Student: What is the target, and how does the starting design sit on it?

The target is a Cro/CI family transcriptional regulator from Acidithiobacillus: MEPTPSLLLALQIAGSQRALAKLAGVSQPAVHKWVKGLSSPGLKASVQIERATNGAVRCSDLRPDIFGPPDTTPGTGPIKPSQLPLHRRNHDHE

The starting design is an 87-residue minibinder: SSVVRDVTRFAASKSVSEARRNFEYVDRRLRNIMASKASAALRRRAAEIRSVISRMLSAIEAAGSAGAASDDDMRELERLLIELNRQ

Predicted complex (target, then binder):
Amino acid sequence: MEPTPSLLLALQIAGSQRALAKLAGVSQPAVHKWVKGLSSPGLKASVQIERATNGAVRCSDLRPDIFGPPDTTPGTGPIKPSQLPLHRRNHDHE
Amino acid sequence: SSVVRDVTRFAASKSVSEARRNFEYVDRRLRNIMASKASAALRRRAAEIRSVISRMLSAIEAAGSAGAASDDDMRELERLLIELNRQ
Repeated sequence: MEPTPSLLLALQIAGSQRALAKLAGVSQPAVHKWVKGLSSPGLKASVQIERATNGAVRCSDLRPDIFGPPDTTPGTGPIKPSQLPLHRRNHDHE
Repeated sequence: SSVVRDVTRFAASKSVSEARRNFEYVDRRLRNIMASKASAALRRRAAEIRSVISRMLSAIEAAGSAGAASDDDMRELERLLIELNRQ
């Protein structure tokens, strides 16, 4: 199995496997397994990576099998006002 | 918002109080699904997810630490979300 392009982007942003491990809250061996395609980030690590990268790497990009785009489970990735119906948010606060 | 997003927010909580708040929100969503006219499969999946996150919260509260949820429960939660997301 190959690592996802989004995992590789997260590694590039972090600068090293050790740095990625720190921001994802996991051990460096866990990141090594991700990079070799032997495993994927879990629920918590995926969210931590999304948060640490300010949404540049989304949890749905790291784990589409869990978070579901483009299939049947929308709302993965950063939770931003733009992901909500516009008529309910923008009309109240513009 | 989706159930997957709300469950994930609970699982990624950084404090006991955050975990409790996120749990209460997603628990209500899951109970509504269980009481709805959704398919039996979806209602069963909601119940299974609810069971796992309840165990996780119990561990978190007992230990006073958001990190206390077991690795086994985290893996089971991942499996349940994958099954929920399959076509």

Tutor: Every structure and outcome here is computed, and none has experimental support. The binder uses helices 1 and 4. On helix 1, V4, T8 and A12 cover the target's V47 and F67, while K14, in the following loop, lies near the target's similarly charged R51. On helix 4, L77, L81 and I82 lie along the target's L43, D65 and I66. The binder's E78 touches target I66 and forms a salt bridge with R63, and its N85 hydrogen-bonds to the target backbone at P64 and D65. We compare each mutant with the baseline, the best design so far.

Student: With V4K and N85S, does the binder still hold on as well?

Tutor: No, it is predicted to hold less well. Its position becomes uncertain. Lysine puts a charge where valine meets the target's F67, and serine may be too short for asparagine's backbone hydrogen bonds. Either could be responsible.

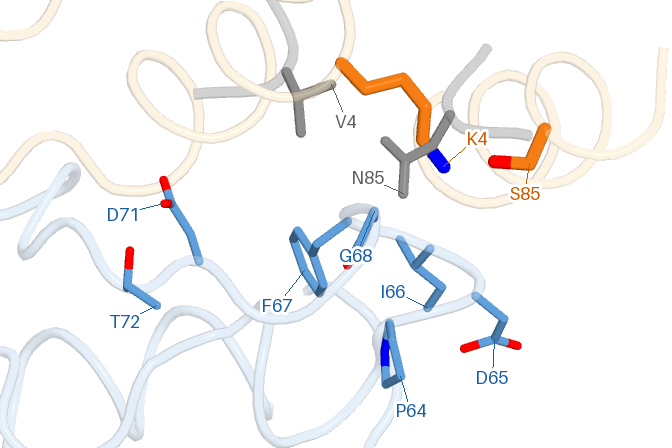
V4K and N85S with target P64, D65, I66 and F67, showing old side chains in gray, new ones in orange and target residues in blue. Each close-up shows one of several predicted models, with close polar atoms joined by dashes; the text follows the consensus of the predictions, so the two can differ.

Student: Is M74F with E78R a gain, a loss or neutral?

Tutor: A large predicted loss, with no reliable placement. M74 has no consistent contact, but E78 pairs with the target's R63, which arginine would probably repel. The pairing leaves phenylalanine's own effect unknown.

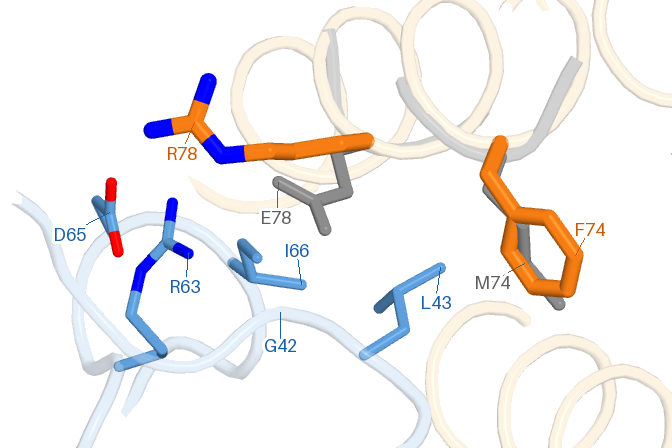
M74F and E78R, with the mutant overlaid on the earlier pose, beside target L43, R63 and I66.

Student: Is the K14L and L57F mutant worse than the baseline?

Tutor: No, it is predicted to bind better, and becomes the baseline. Leucine removes a positive charge near the target's R51 and just grazes Q48 and R51. Position 57, on helix 3, has no lasting target contact either way. Relief of repulsion is plausible, though the replacements aren't separated.

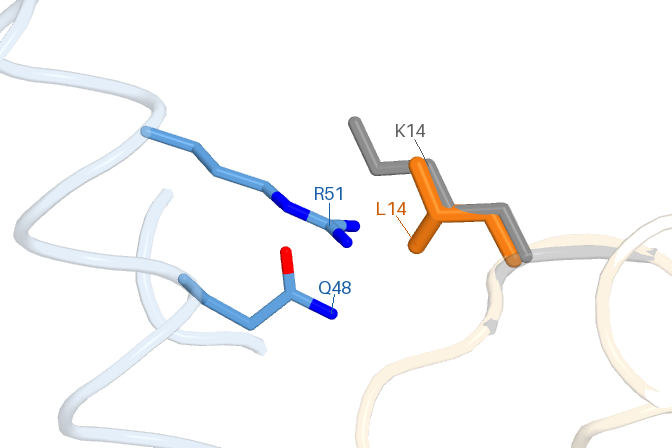
K14L near target Q48 and R51, with the old binder overlaid on the new pose.

Student: Suppose I claim E78M improves binding. Do you agree?

Tutor: I disagree; predicted binding is far worse. In this baseline, E78 nestles against the target's G42, L43 and I66 and hydrogen-bonds to the L43 backbone. Methionine offers similar length without the carboxylate, and no dependable pose emerges, suggesting that the polar tip matters.

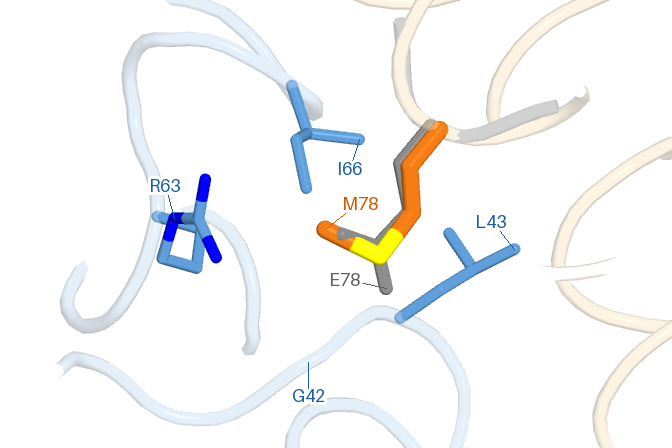
E78M among target G42, L43, R63 and I66.

Student: Is the mutant with L14Q and A66L stronger or weaker?

Tutor: Neither, it is predicted to be about on par, so the baseline stays. Glutamine rests against the target's R51 more fully than leucine, while the binder's loop position 66 makes no regular contact. Perhaps position 14 needs only to avoid a positive charge.

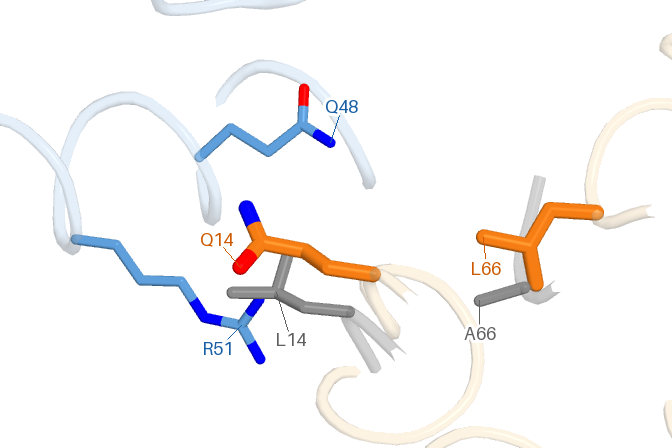
L14Q and A66L, with target Q48 and R51.

Student: What is the effect of L77F?

Tutor: Negative, in the prediction. Phenylalanine touches the target's L43, as leucine does, but the binder shifts and its L81 loses L43. The ring may be too bulky here.

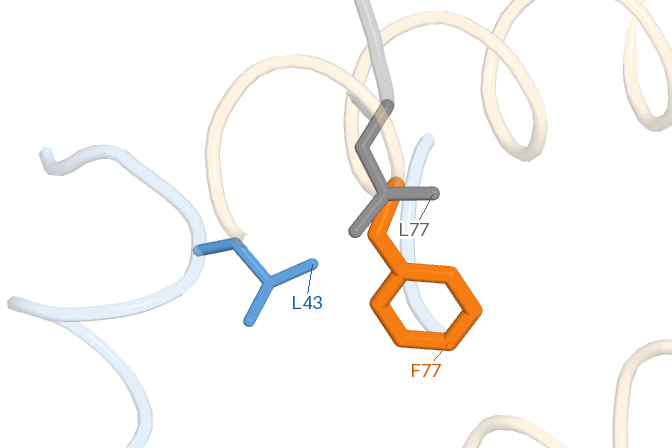
L77F beside target L43.

Student: Does R5S hold on as well as the baseline?

Tutor: Yes, about as well, as modelled. R5 on helix 1 only brushes the target's I79. Serine gives that up and the pose moves, so the contact seems dispensable. The baseline keeps arginine.

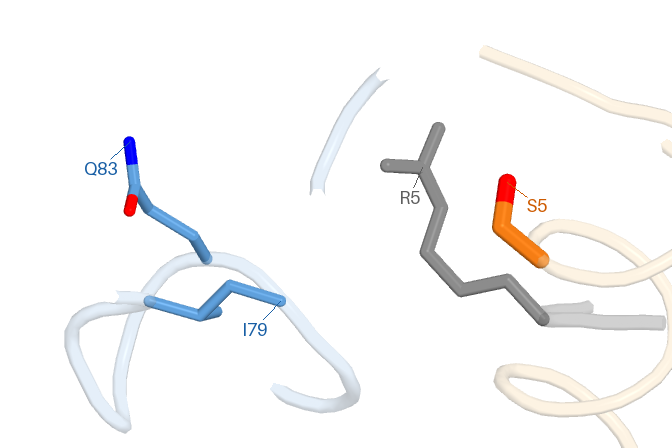
R5S with target I79 and Q83.

Student: How would you label L81A with I82P?

Tutor: A large predicted loss. L81 covers the target's L43 and I66, and I82 meets D65 and I66; the mutant finds no convincing position. Alanine removes hydrophobic surface and proline tends to disrupt helices, so both are suspects.

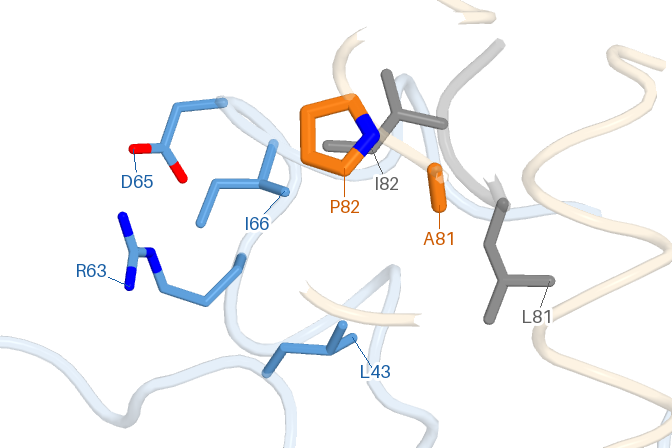
L81A and I82P near target L43, D65 and I66.

Student: Is A11D worse than the baseline?

Tutor: Yes, it is predicted to be far worse. In this baseline, A11 on helix 1 sits against the target's L43. With aspartate the placement becomes unreliable, probably because burying a charge against leucine is costly.

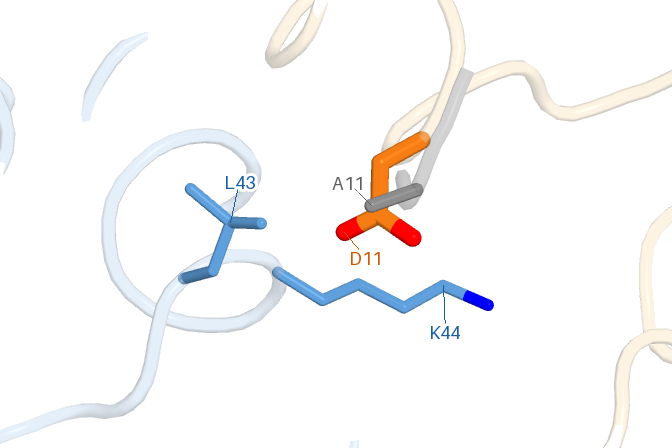
A11D beside target L43 and K44.

Student: Say I claim T8I makes a better binder. Agree or disagree?

Tutor: Agree, it is predicted to bind better, and we carry it forward. Threonine touches the target's L43, V47 and F67; isoleucine keeps L43 and F67. The pose shifts, the binder's L77 and L81 leave L43, and its E18 loses a salt bridge to R51. These contacts don't explain the gain, though replacing a hydroxyl with hydrocarbon may suit such nonpolar surroundings.

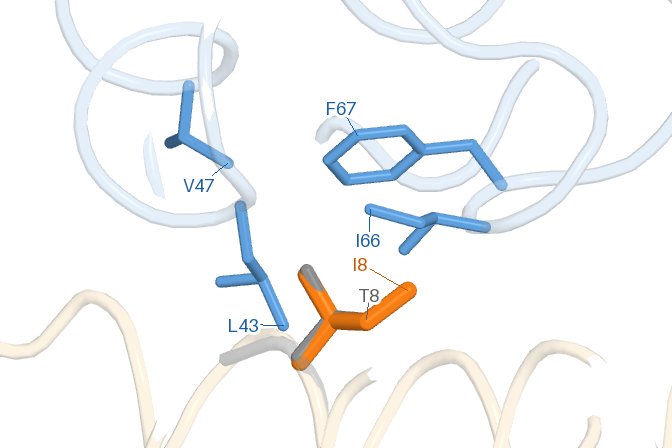
T8I among target L43, V47, I66 and F67, with the old binder overlaid on the new pose.

Student: Does R5H with I82P make it stronger or weaker?

Tutor: Much weaker, by prediction. R5 now leans on the target's P78, and I82 on D65 and I66, but the mutant has no trustworthy pose. Since serine is tolerated at position 5 earlier, I suspect the proline in helix 4, although it never appears alone.

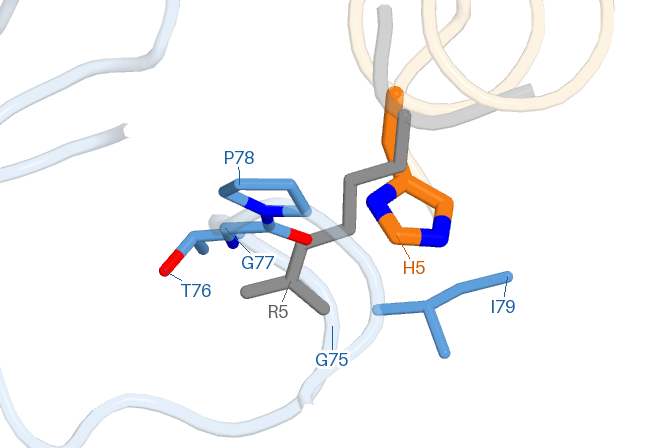
R5H near target G77, P78 and I79.

Student: What is the verdict on E78H?

Tutor: Negative, and strongly so in the prediction. Glutamate hydrogen-bonds to the target's L43 backbone and touches L43 and I66; with histidine, the docking is uncertain. A polar ring apparently cannot supply the carboxylate's charge and geometry.

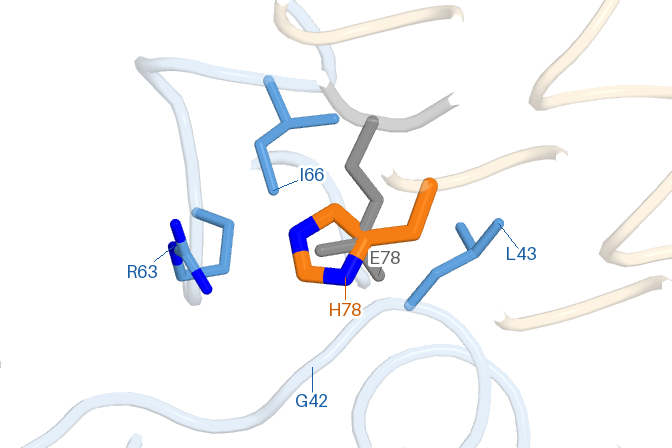
E78H among target G42, L43, R63 and I66.

Student: Does the binder hold on as well with E78R and L81F?

Tutor: No, its predicted hold is far poorer, with no settled arrangement. Arginine removes the acceptor for the target's L43 backbone and reverses the charge. L81 only skims the target's L43, D65 and I66 here, and phenylalanine might crowd them, but losing glutamate could be enough.

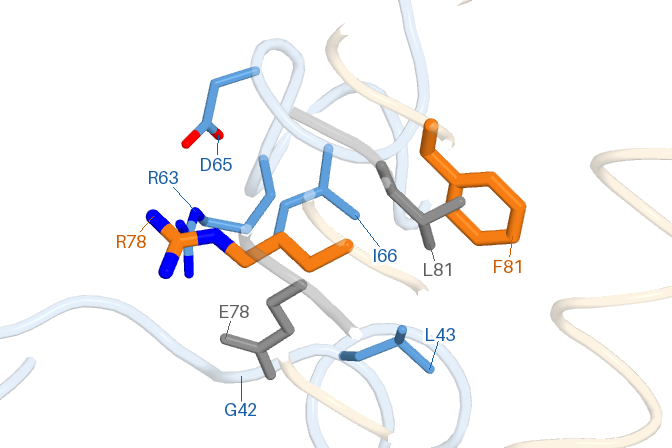
E78R and L81F near target L43, R63, D65 and I66.

Student: Gain, loss or neutral for A12K with M74F?

Tutor: A predicted gain, and the new baseline. K12 keeps alanine's contact with the target's V47 and its backbone hydrogen bond to R51, and adds a salt bridge to E50. F74 lies against the target's L43 and K44, where methionine has no stable contact.

The pose shifts too: the binder's D71 pairs with target K44, E78 pairs with R63, and L81 settles against I66, while the binder's I8 and A11 leave L43. Both replacements look useful, but neither can claim the credit alone. F74's presence here also points to E78R as the trouble in their earlier pairing.

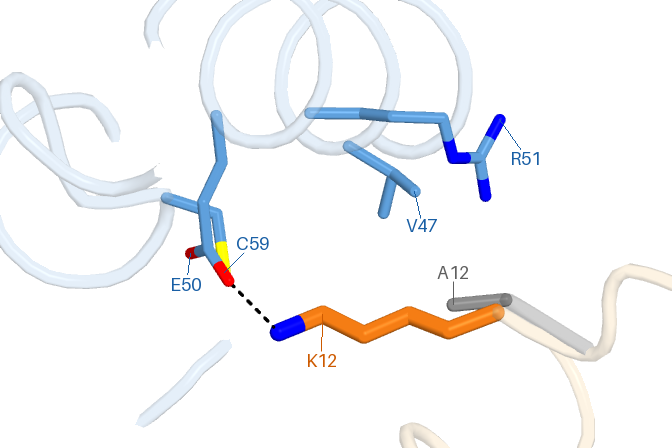
A12K with target V47, E50 and R51, with the old binder overlaid on the new pose.

Student: Is D71F with E78M worse than this baseline?

Tutor: Yes, far worse in the prediction, and its position is unresolved. It removes the acids that pair with the target's K44 and R63, along with the acceptor for the L43 backbone. E78M is already damaging alone, so we can't tell how much the binder's D71 matters.

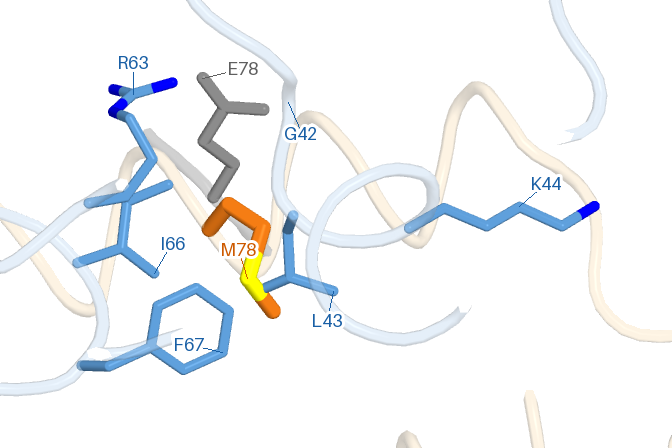
E78M near target L43, K44, R63 and I66, with the mutant overlaid on the earlier pose.

Student: And if I claim L77F improves on this baseline?

Tutor: I disagree; it is predicted to bind far worse. Either side chain touches the target's L43, so the contacts don't explain the drop. Crowding is possible, especially with the binder's F74 now against the same leucine.

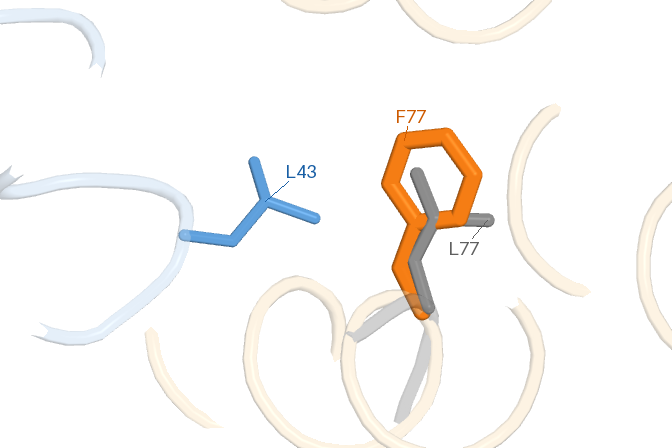
L77F against target L43.

Student: Which design comes out best overall?

Tutor: The one carrying T8I, A12K, K14L, L57F and M74F. Its modelled interface is confident, and it is predicted to bind far better than the start.

Its sequence is: SSVVRDVIRFAKSLSVSEARRNFEYVDRRLRNIMASKASAALRRRAAEIRSVISRMFSAIEAAGSAGAASDDDFRELERLLIELNRQ

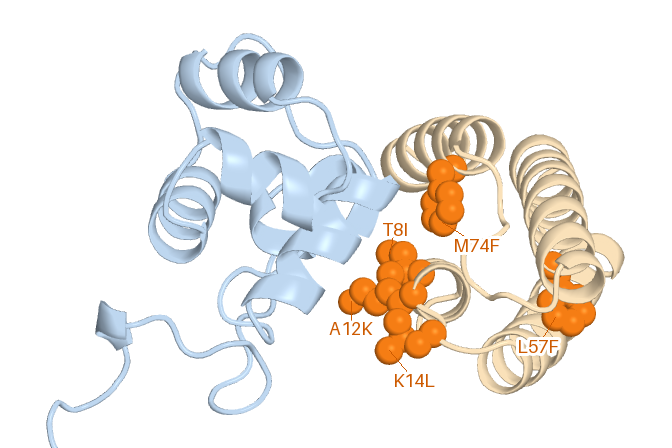
The final complex, with the target pale blue, the binder pale orange and side chains that differ from the start as orange spheres.

Student: So what does this target want from a binder?

Tutor: The predictions favor hydrophobic cover for the target's L43, V47, I66 and F67, with complementary charges around it. The clearest preference is glutamate at binder position 78, which can reach both the L43 backbone and R63. Every mutant replacing it fares far worse.

Elsewhere on helix 4, the favored design has F74 and L77 against the target's L43, and L81 and I82 against I66. The binder's D71 meets target K44 and its N85 bonds to the backbone at D65 and I66, though neither is tested alone. On the helix 1 side, the predictions favor isoleucine at 8 against the target's F67, lysine at 12 reaching E50, and an uncharged residue at 14 near R51.

They argue against aspartate at binder position 11 and phenylalanine at 77 and, less directly, against a positive charge at 14 and proline at 82.